# Side-chain changes at the interface of an antibody Fv and a HEPN domain protein

The starting design is an antibody Fv modelled against a HEPN domain-containing protein from Alphaproteobacteria. All structures here are predictions, and every effect on binding is computed from the predicted interface rather than measured.

Target sequence, possibly one domain of the protein: MVAVADEYRLSASLLLRNGRPREPRSRAPFRMVAIHAVELYLNAFLLHSGHAAGQVRGLQHNLAARADLACEFGLSLRKRTREHLHAMARSREFLITRYVPSGTSLSEINRLQATLAEVAQKVSAAI

Starting design: VH: EVQLVESGGGLVQPKGSLKLSCAASGFTFNVNRMNWVRQAPGKGLEWVARIFSKQNDYATYYADSVKDRFTISRDDSQSMLYLQMNNLKTEDTAMYYCVRTSPKRRRGGGPTVDYYWGQGTLVTVSA VL: DIQMTQSTSSLSASLGDRVTISCRASQDVGFLLNWYQQKPDGTVKVLIYYISNLQSGVPSRFSGSGSGTDYSLTISNLEQEDIATYFCQQSLNSPPTFGGGTKLEIK

Here is the predicted structure of the unmutated complex.
């Protein structure tokens, strides 16, 4: 699971470099892939903690629920990262990035990069 | 034996303040996520606030109905949970419960999360 | 917010009966559905977590089932100590939310 998440994280880095700062739509591929990578890392941690695959799939795309469970079972995430994961779940950013991205409901690029980097590092170190 | 003992409830006038305490014993307090849940007379249960452990930078979350009026805090050295309630309203009248969640590993089974509730402290807000 | 509805607020049954308490969520809550028992003295305990898993020390006459938006708690062979109010609760979305409760009384 972590290996697949690593591939998505590497792909997100490439997509970010191909984005154009004054064209919001050019960053949409990065956002989609980065959010998915975060989900996959959290899934890997939940499976490592002993949760059944069916239970993890039953969380749908709820990053807040995933993060809360992961932290309950020992994952250490900083406050800003946890708050960001909750904000993305509340706004349903995973749906927005798939259909029609708008600037007012999307995460800042730097925030999303920081969240992905921390989740990747913390999950990889804990497994 | 696990114990959660709430105190600090009582009668208070609207716009007043009150601080609830929860004394915890019989477990390692500083690694647990803690919550306040309330029940208005004749009504159901309502989650009020949550605070994470130091591992997660003591991140806090509040119900919209109490946000900016209530503050959840903890003192890990004394195994105490607190709820500072300011600008109280009659709709804040309720029994307030201190609630711990604790992950557990079962022998030969999947993970579980134990929930332990205190006995509650009554807050009455009336003129 | 996810709304949790327990359409039956009060239920009367005889000792030894099999009773079922229903809970409906306003949307799919995955596996993050719990059941709590509140005794008449106000004490609250978790009975069932993750839809169907019994908390340690809970009698096997309690069981939970459901998926999607529809969940139920079943008590077989009702006993006097089962006089209580029963709440369902979701924790998939923040804030966690509870049903309105079903008060169980013995005839």
């Amino acid at each position: 699971m972590v290996a697949v998440a690593d591939e998505y994280r590497l792909s997100a880095s490439l997509l970010l470099r191909n984005g154009r700062p004054r064209e919001p739509r050019s960053r949409a591929p990065f956002r989609m892939v980065a959010i998915h990578a975060v989900e996959l890392y959290l899934n890997a941690f939940l499976l490592h903690s002993g949760h059944a695959a069916g239970q993890v799939r039953g969380l749908q795309h709820n990053l807040a629920a995933r993060a809360d469970l992961a932290c309950e079972f020992g994952l250490s995430l900083r406050k800003r990262t946890r708050e960001h994961l909750h904000a993305m779940a509340r706004s349903r950013e995973f749906l927005i990035t798939r259909y029609v991205p708008s600037g007012t409901s999307l995460s800042e690029i730097n925030r999303l990069q920081a969240t992905l980097a921390e989740v990747a590092q913390k999950v990889s170190a804990a497994i | 034996e696990v114990q959660l003992v709430e105190s600090g409830g009582g009668l208070v006038q609207p716009k007043g303040s009150l601080k609830l305490s929860c004394a915890a014993s019989g477990f390692t307090f500083n690694v647990n996520r803690m919550n306040w849940v309330r029940q208005a007379p004749g009504k159901g249960l309502e989650w009020v606030a949550r605070i994470f452990s130091k591992q997660n930078d003591y991140a806090t979350y509040y119900a919209d109905s109490v946000k900016d009026r209530f503050t959840i805090s903890r003192d890990d050295s004394q195994s105490m949970l607190y709820l500072q309630m300011n600008n109280l309203k009659t709709e804040d009248t309720a029994m307030y419960y201190c609630v711990r969640t604790s992950p557990k590993r079962r022998r030969g089974g999947g993970p579980t999360v134990d929930y332990y509730w205190g006995q509650g402290t009554l807050v009455t807000v009336s003129a | 917010d996810i709304q949790m509805t327990q359409s039956t607020s009060s239920l009367s049954a005889s000792l030894g009966d099999r009773v079922t308490i229903s809970c409906r969520a306003s949307q799919d809550v995955g596996f993050l559905l719990n059941w709590y028992q509140q005794k008449p003295d106000g004490t609250v305990k978790v009975l069932i977590y993750y839809i169907s898993n019994l908390q340690s020390g809970v009698p096997s006459r309690f069981s939970g089932s459901g998926s999607g938006t529809d969940y139920s708690l079943t008590i077989s062979n009702l006993e006097q100590e089962d006089i209580a109010t029963y709440f369902c609760q979701q924790s998939l979305n923040s804030p966690p939310t509870f049903g309105g409760g079903t008060k169980l009384e013995i005839k």

Numbering is sequential along each chain, and binder residues are marked heavy or light. CDR-H3 covers target G50, H51, E72 and F73, while heavy R33 forms a salt bridge with target E72. CDR-H2 hydrogen-bonds to the backbone of the target loop from G74 to K79 and leans on target R82. The light chain meets target Q55, L59, Q60 and N62. Each candidate is made from, and compared with, the best design so far, called the reference.

## The light chain around target L59

Candidate 1 carries light L92Q in CDR-L3, where the leucine rests against target L59 and N62 and its backbone hydrogen-bonds to the latter. Predicted affinity is much lower. The complex cannot be modelled reliably, but a polar amide is probably a poor replacement beside the target's leucine.

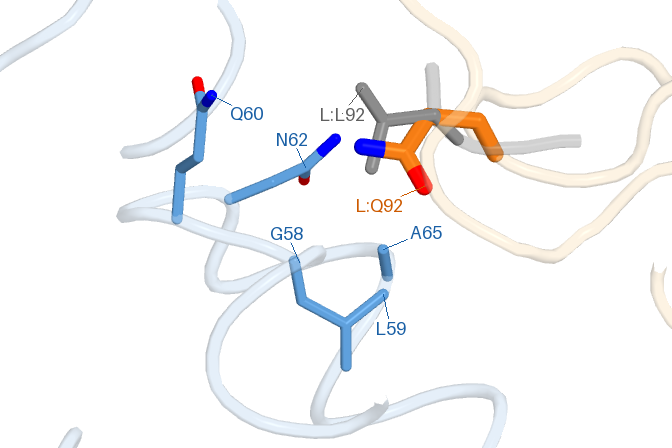
Light L92Q, with the old side chain in gray, the new in orange, and target residues including L59 and N62 in blue. Throughout, dashed lines are the polar contacts of just the one model drawn; a bond that most other predictions lack is treated as absent in the text.

Candidate 2 combines heavy G110S + light F31P + light S94A. The glycine grazes target G50, the phenylalanine lies against target Q55 and L59, and the serine has no lasting contact. Predicted affinity falls sharply, and the binding geometry is uncertain. Proline removes an aromatic surface and constrains CDR-L1, a plausible cause that is not isolated here.

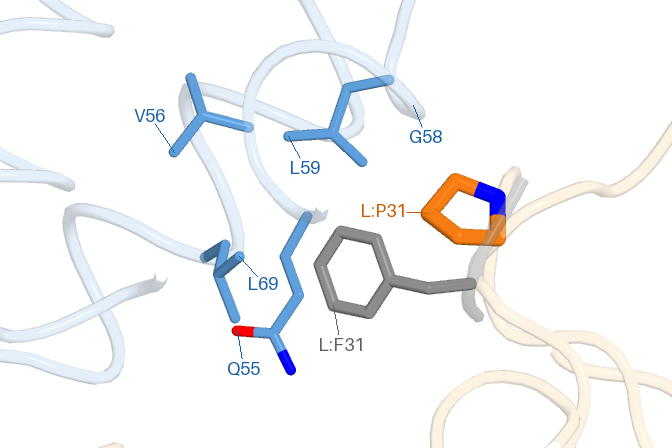
Light F31P beside target Q55, L59 and L69.

Candidate 3, light Y50S + light L92W, replaces a tyrosine that brushes target H51, Q55, L69 and F73, and the leucine beside target L59 and N62. The result is far lower predicted affinity, with no dependable placement. Tryptophan may be too bulky, serine may leave a gap, or both.

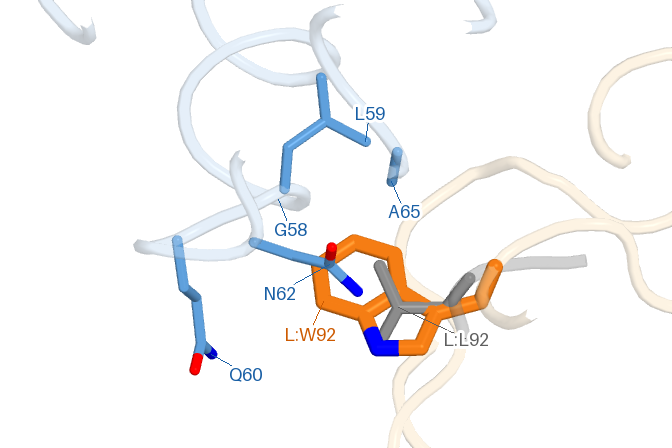
Light L92W beside target L59, N62 and A65.

## The heavy chain around target E72 and the adjoining loop

Candidate 4 introduces heavy F52Y + heavy Q55E + heavy K104Q. The phenylalanine contacts target R82, the glutamine hydrogen-bonds with target G74 and S76, and the lysine skims target F73. Predicted affinity is lower. The new contacts are unresolved, although glutamate would be unable to donate a side-chain hydrogen bond to the target G74 backbone, which may contribute.

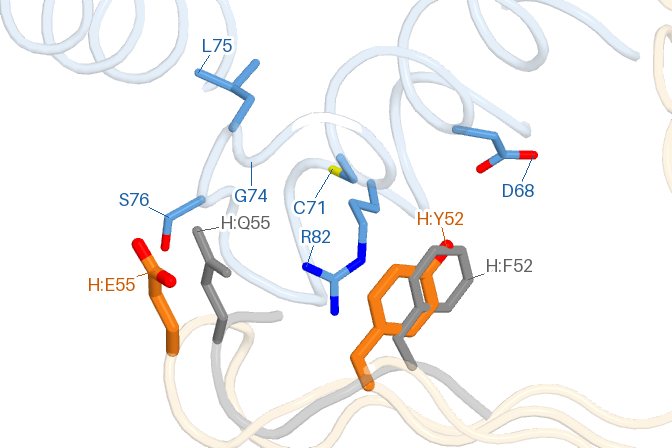
Heavy Q55E + heavy F52Y near target C71, G74, S76 and R82.

Candidate 5 makes the single change heavy P103A, at a CDR-H3 proline seated on target E72 and F73. Predicted affinity is much higher, and this becomes the reference. Alanine keeps both contacts. Heavy F52 gains packing with target C71, as does heavy T101 with target E72, and light Y50 gains a hydrogen bond to target H51. Light L92 loses its packing with target L59 and its backbone bond to target N62. A smaller, less constrained residue probably lets the Fv settle differently across the site.

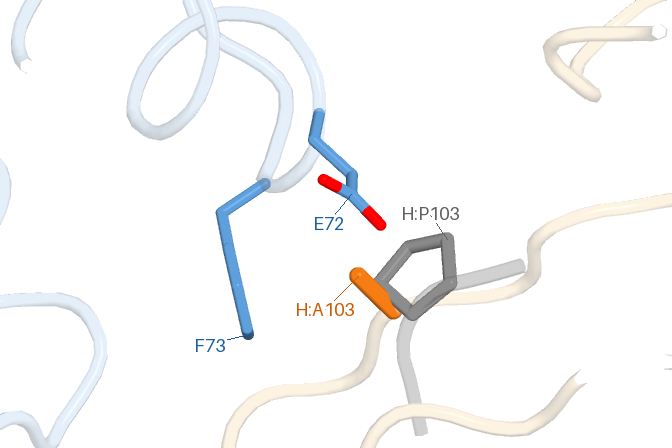
Heavy P103A beside target E72 and F73.

Candidate 6, heavy A103S + heavy G110H + light Y50K, alters that alanine on target E72 and F73, the glycine near target G50, and the tyrosine bonded to target H51. Predicted affinity drops steeply, and no reliable arrangement emerges. Added polarity beside target F73, added bulk in the loop or loss of the tyrosine could each be responsible.

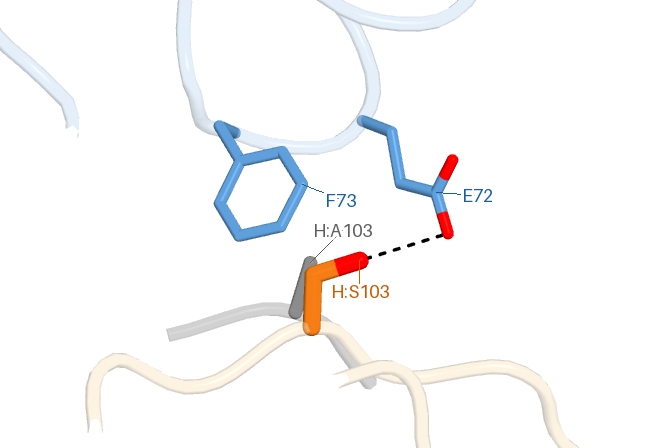
Heavy A103S beside target E72 and F73.

## The flanks of the interface

Candidate 7 pairs light G30A + light N93L. The glycine just reaches target G58, and the asparagine hydrogen-bonds to target N62. The pair gives higher predicted affinity, and both changes enter the reference. Alanine lightly contacts target G58 and L59, while leucine gives up the hydrogen bond and only brushes target N62. These contacts do not explain the gain, though alanine might steady CDR-L1.

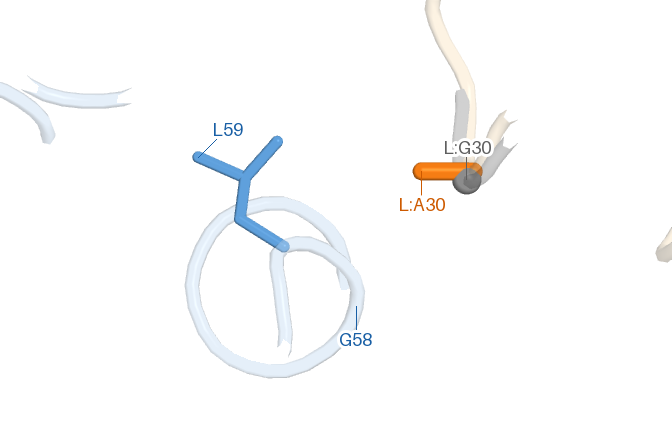
Light G30A beside target G58 and L59.

Candidate 8 carries light L32Y, at a leucine in marginal contact with target L59. This change alone makes predicted affinity much lower. The complex is poorly defined, but there may be too little room for a long, rigid ring.

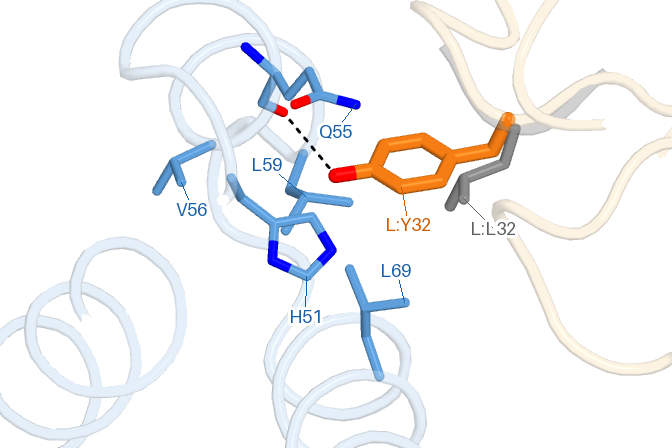
Light L32Y near target H51, Q55, L59 and L69.

Candidate 9 combines heavy D57E + heavy R106G + light S94Y. Only the aspartate has a persistent contact, a hydrogen bond to the target K79 backbone. Predicted affinity is essentially unchanged, so the reference stands. Glutamate keeps the bond and lies along target R78 and K79, tyrosine reaches target H86, and glycine remains unengaged. Extra contact at these edges apparently brings little net benefit.

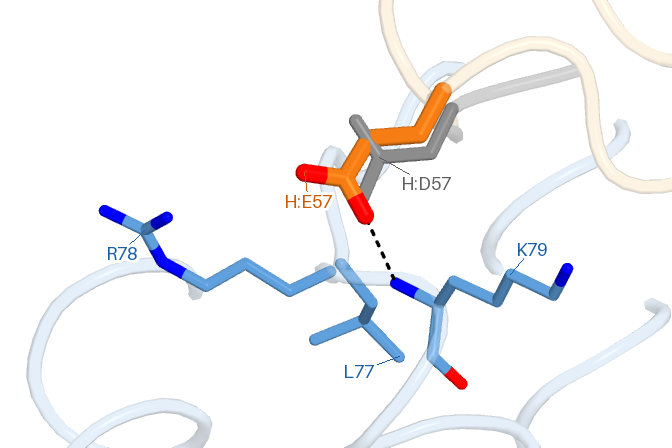
Heavy D57E beside target L77, R78 and K79.

## The surface from target H48 to F73

Candidate 10, heavy T101S + heavy K104P, changes a threonine set against target E72 and the lysine that skims target F73. Predicted affinity is far lower. Neither new residue holds a contact, heavy Q55 loses its bond to target G74 and its packing with target S76, and heavy N56 shifts from target C71 to S76. New contacts, including a hydrogen bond from heavy Y115 to target E72, do not compensate. A reshaped CDR-H3 may be displacing CDR-H2 from its site.

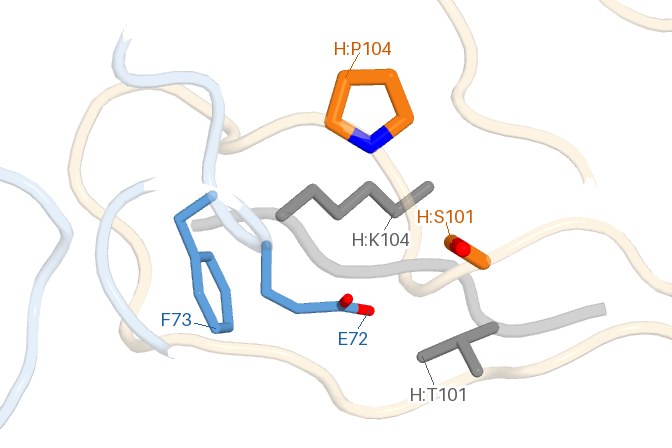
Heavy T101S + heavy K104P near target E72 and F73.

Candidate 11 introduces heavy R50V + heavy A59S + light F31L. The arginine and alanine make glancing contact with target D68 and R82, respectively, while the phenylalanine now spans target H51, Q55, L59 and L69. A large fall in predicted affinity follows, without a trustworthy model of the complex. Leucine may cover that patch less well than a ring, though the heavy-chain changes could also matter.

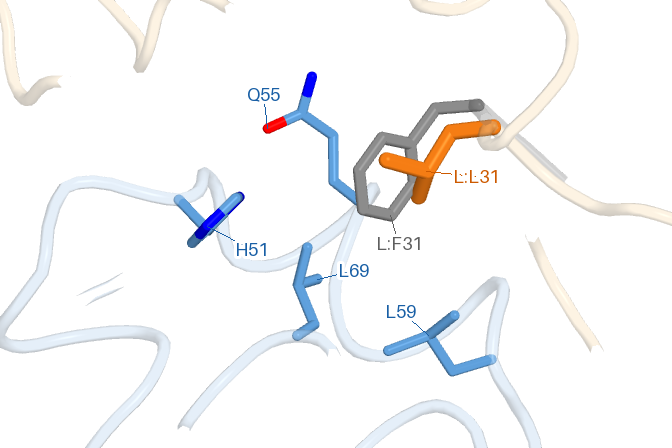
Light F31L among target H51, Q55, L59 and L69.

Candidate 12 carries heavy N56E + light Y50G + light L92I. The asparagine sits against target C71 and R82 and hydrogen-bonds to the backbone of target L75 and L77. The tyrosine bonds to target H51, and the leucine grazes target L59 and A65. Predicted affinity is much lower, and the placement is uncertain. Glutamate probably cannot reproduce the short amide's bonds, and glycine removes the tyrosine side chain altogether.

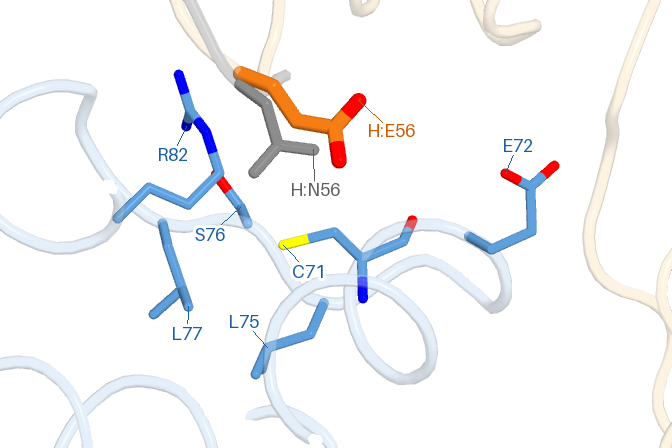
Heavy N56E, laid onto the earlier design's pose, near target C71, L75, L77 and R82.

Candidate 13 combines heavy R105Y + heavy G109V + light F31T. The arginine bonds to the target H48 backbone and lies over target S49 and G50, the glycine brushes target G50, and the phenylalanine covers target H51, Q55, L59 and L69. Together the changes lower predicted affinity greatly. Tyrosine keeps the arginine's packing without its bond, and valine finds no stable partner. Threonine offers only a hydrogen bond to target Q55, so lost aromatic coverage is a likely cost, even though light A30 now presses on target G58.

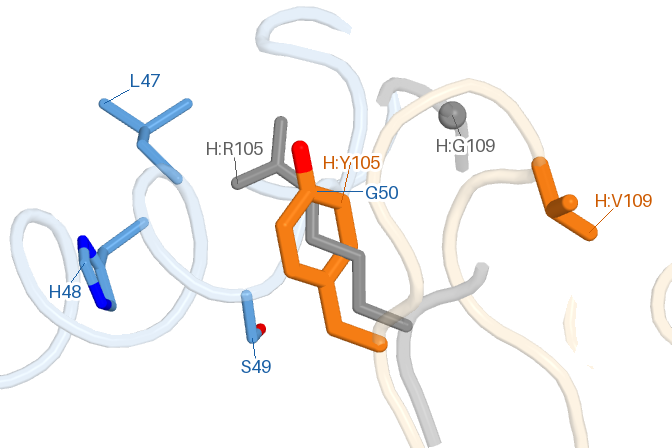
Heavy R105Y + heavy G109V near target H48, S49 and G50.

## The target loops beside C71 and S49

Candidate 14, heavy N56F + light L32P, replaces the asparagine bonded to target L75 and L77 and the leucine at the edge of target L59. Predicted affinity comes out lower. Phenylalanine lies against target C71, G74, L75 and S76 without the backbone bonds, and heavy F52 loses target C71. Proline reaches target L69, and light L92 meets target A65. The added packing probably does not repay the lost hydrogen bonds, although proline may share the cost.

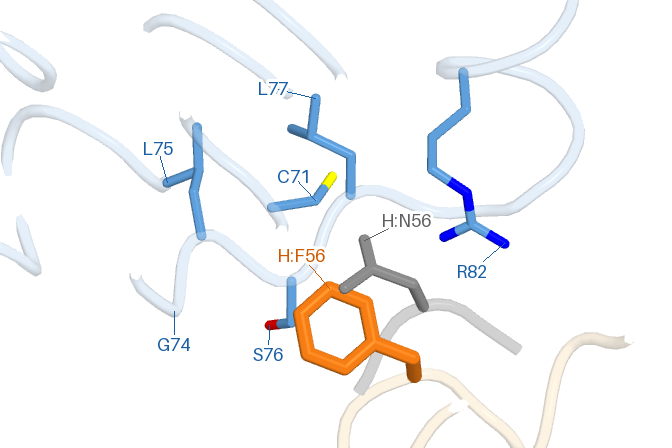
Heavy N56F near target C71, G74, L75, S76 and L77.

Candidate 15 introduces heavy R50Y + heavy P111Y + heavy V113F. The arginine skims target D68, the proline covers target G50, H51 and F73, and the valine meets target F73. Predicted affinity stays about level, and the reference is retained. Heavy Y111 and F113 preserve the packing, the former adding a hydrogen bond to target Q55, while heavy Y50 only grazes target D68 and R82. Light Y50 loses its hold on target H51, so gains and losses may cancel.

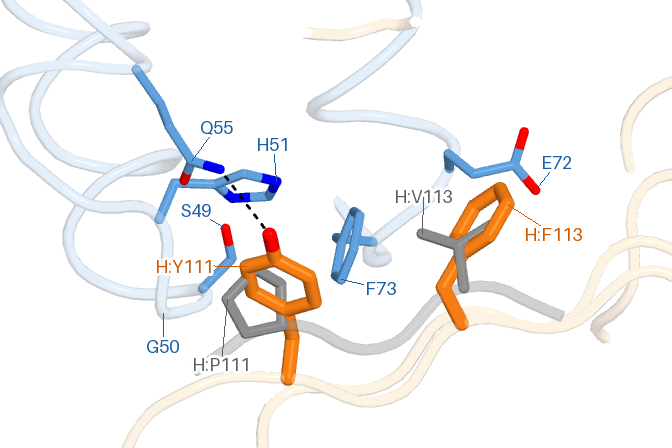
Heavy P111Y + heavy V113F near target G50, H51, Q55 and F73.

Candidate 16 combines heavy R33I + heavy R105P + light L93N. Heavy R33 forms the salt bridge with target E72, heavy R105 bonds to target H48 and covers target S49 and G50, and the leucine brushes target N62. Predicted affinity is higher, making this the reference. Isoleucine keeps contact with target E72 without the charge pair, proline rests on target S49 and F73, and the restored asparagine again bonds to target N62. Heavy R106 gains a backbone-to-backbone hydrogen bond with target S49, and light L92 settles against target A65. Proline may hold CDR-H3 in a suitable shape, but the individual contributions are not separated.

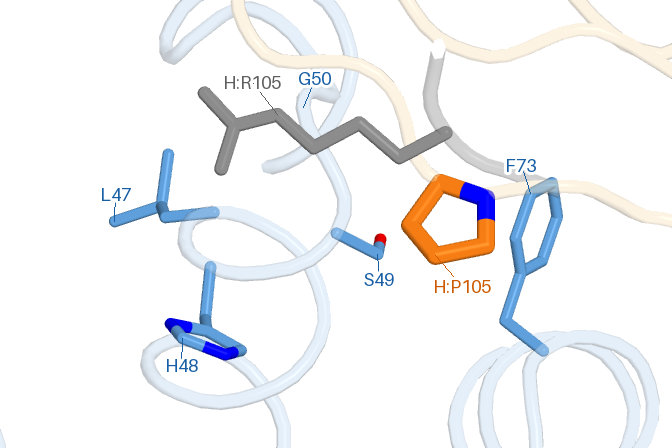
Heavy R105P near target H48, S49, G50 and F73.

## The interface as a whole

Candidate 16 is the best design overall, with much higher predicted affinity than the start. Its net changes are heavy R33I + heavy P103A + heavy R105P + light G30A.

Final design: VH: EVQLVESGGGLVQPKGSLKLSCAASGFTFNVNIMNWVRQAPGKGLEWVARIFSKQNDYATYYADSVKDRFTISRDDSQSMLYLQMNNLKTEDTAMYYCVRTSAKPRRGGGPTVDYYWGQGTLVTVSA VL: DIQMTQSTSSLSASLGDRVTISCRASQDVAFLLNWYQQKPDGTVKVLIYYISNLQSGVPSRFSGSGSGTDYSLTISNLEQEDIATYFCQQSLNSPPTFGGGTKLEIK

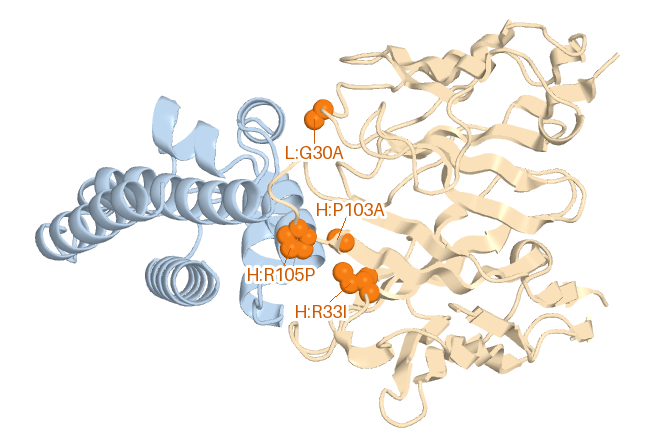
The final complex, with the target in pale blue, the binder in pale orange and side chains that differ from the start as orange spheres.

The predictions favor nonpolar CDR-H3 contacts around target F73. Alanine at heavy 103 is the only individually demonstrated gain in the models, and it is accompanied by prolines at heavy 105 and 111 and valine at heavy 113. The last two positions also accept aromatic residues in one combination. Target E72 meets isoleucine at heavy 33 and has a salt-bridge partner in heavy R50.

Along the target backbone from G74 to K79, the favored side chains form hydrogen bonds: amides at heavy 55 and 56 and an acid at heavy 57. On the other flank, the predictions favor phenylalanine at light 31, tyrosine at light 50 against target H51, and leucines at light 32 and 92. Light A30 and N93 complete that side in the best design.

The clearest changes to avoid are light L92Q and light L32Y, each of which greatly lowers predicted affinity alone. Every candidate replacing light F31, light Y50 or heavy N56 also has lower predicted affinity, as does heavy T101S + heavy K104P, although that evidence comes from combined changes. Overall, the predictions favor a close fit at target E72 and F73, with the flanking aromatic contacts and backbone hydrogen bonds preserved, over simply adding bulk or contacts.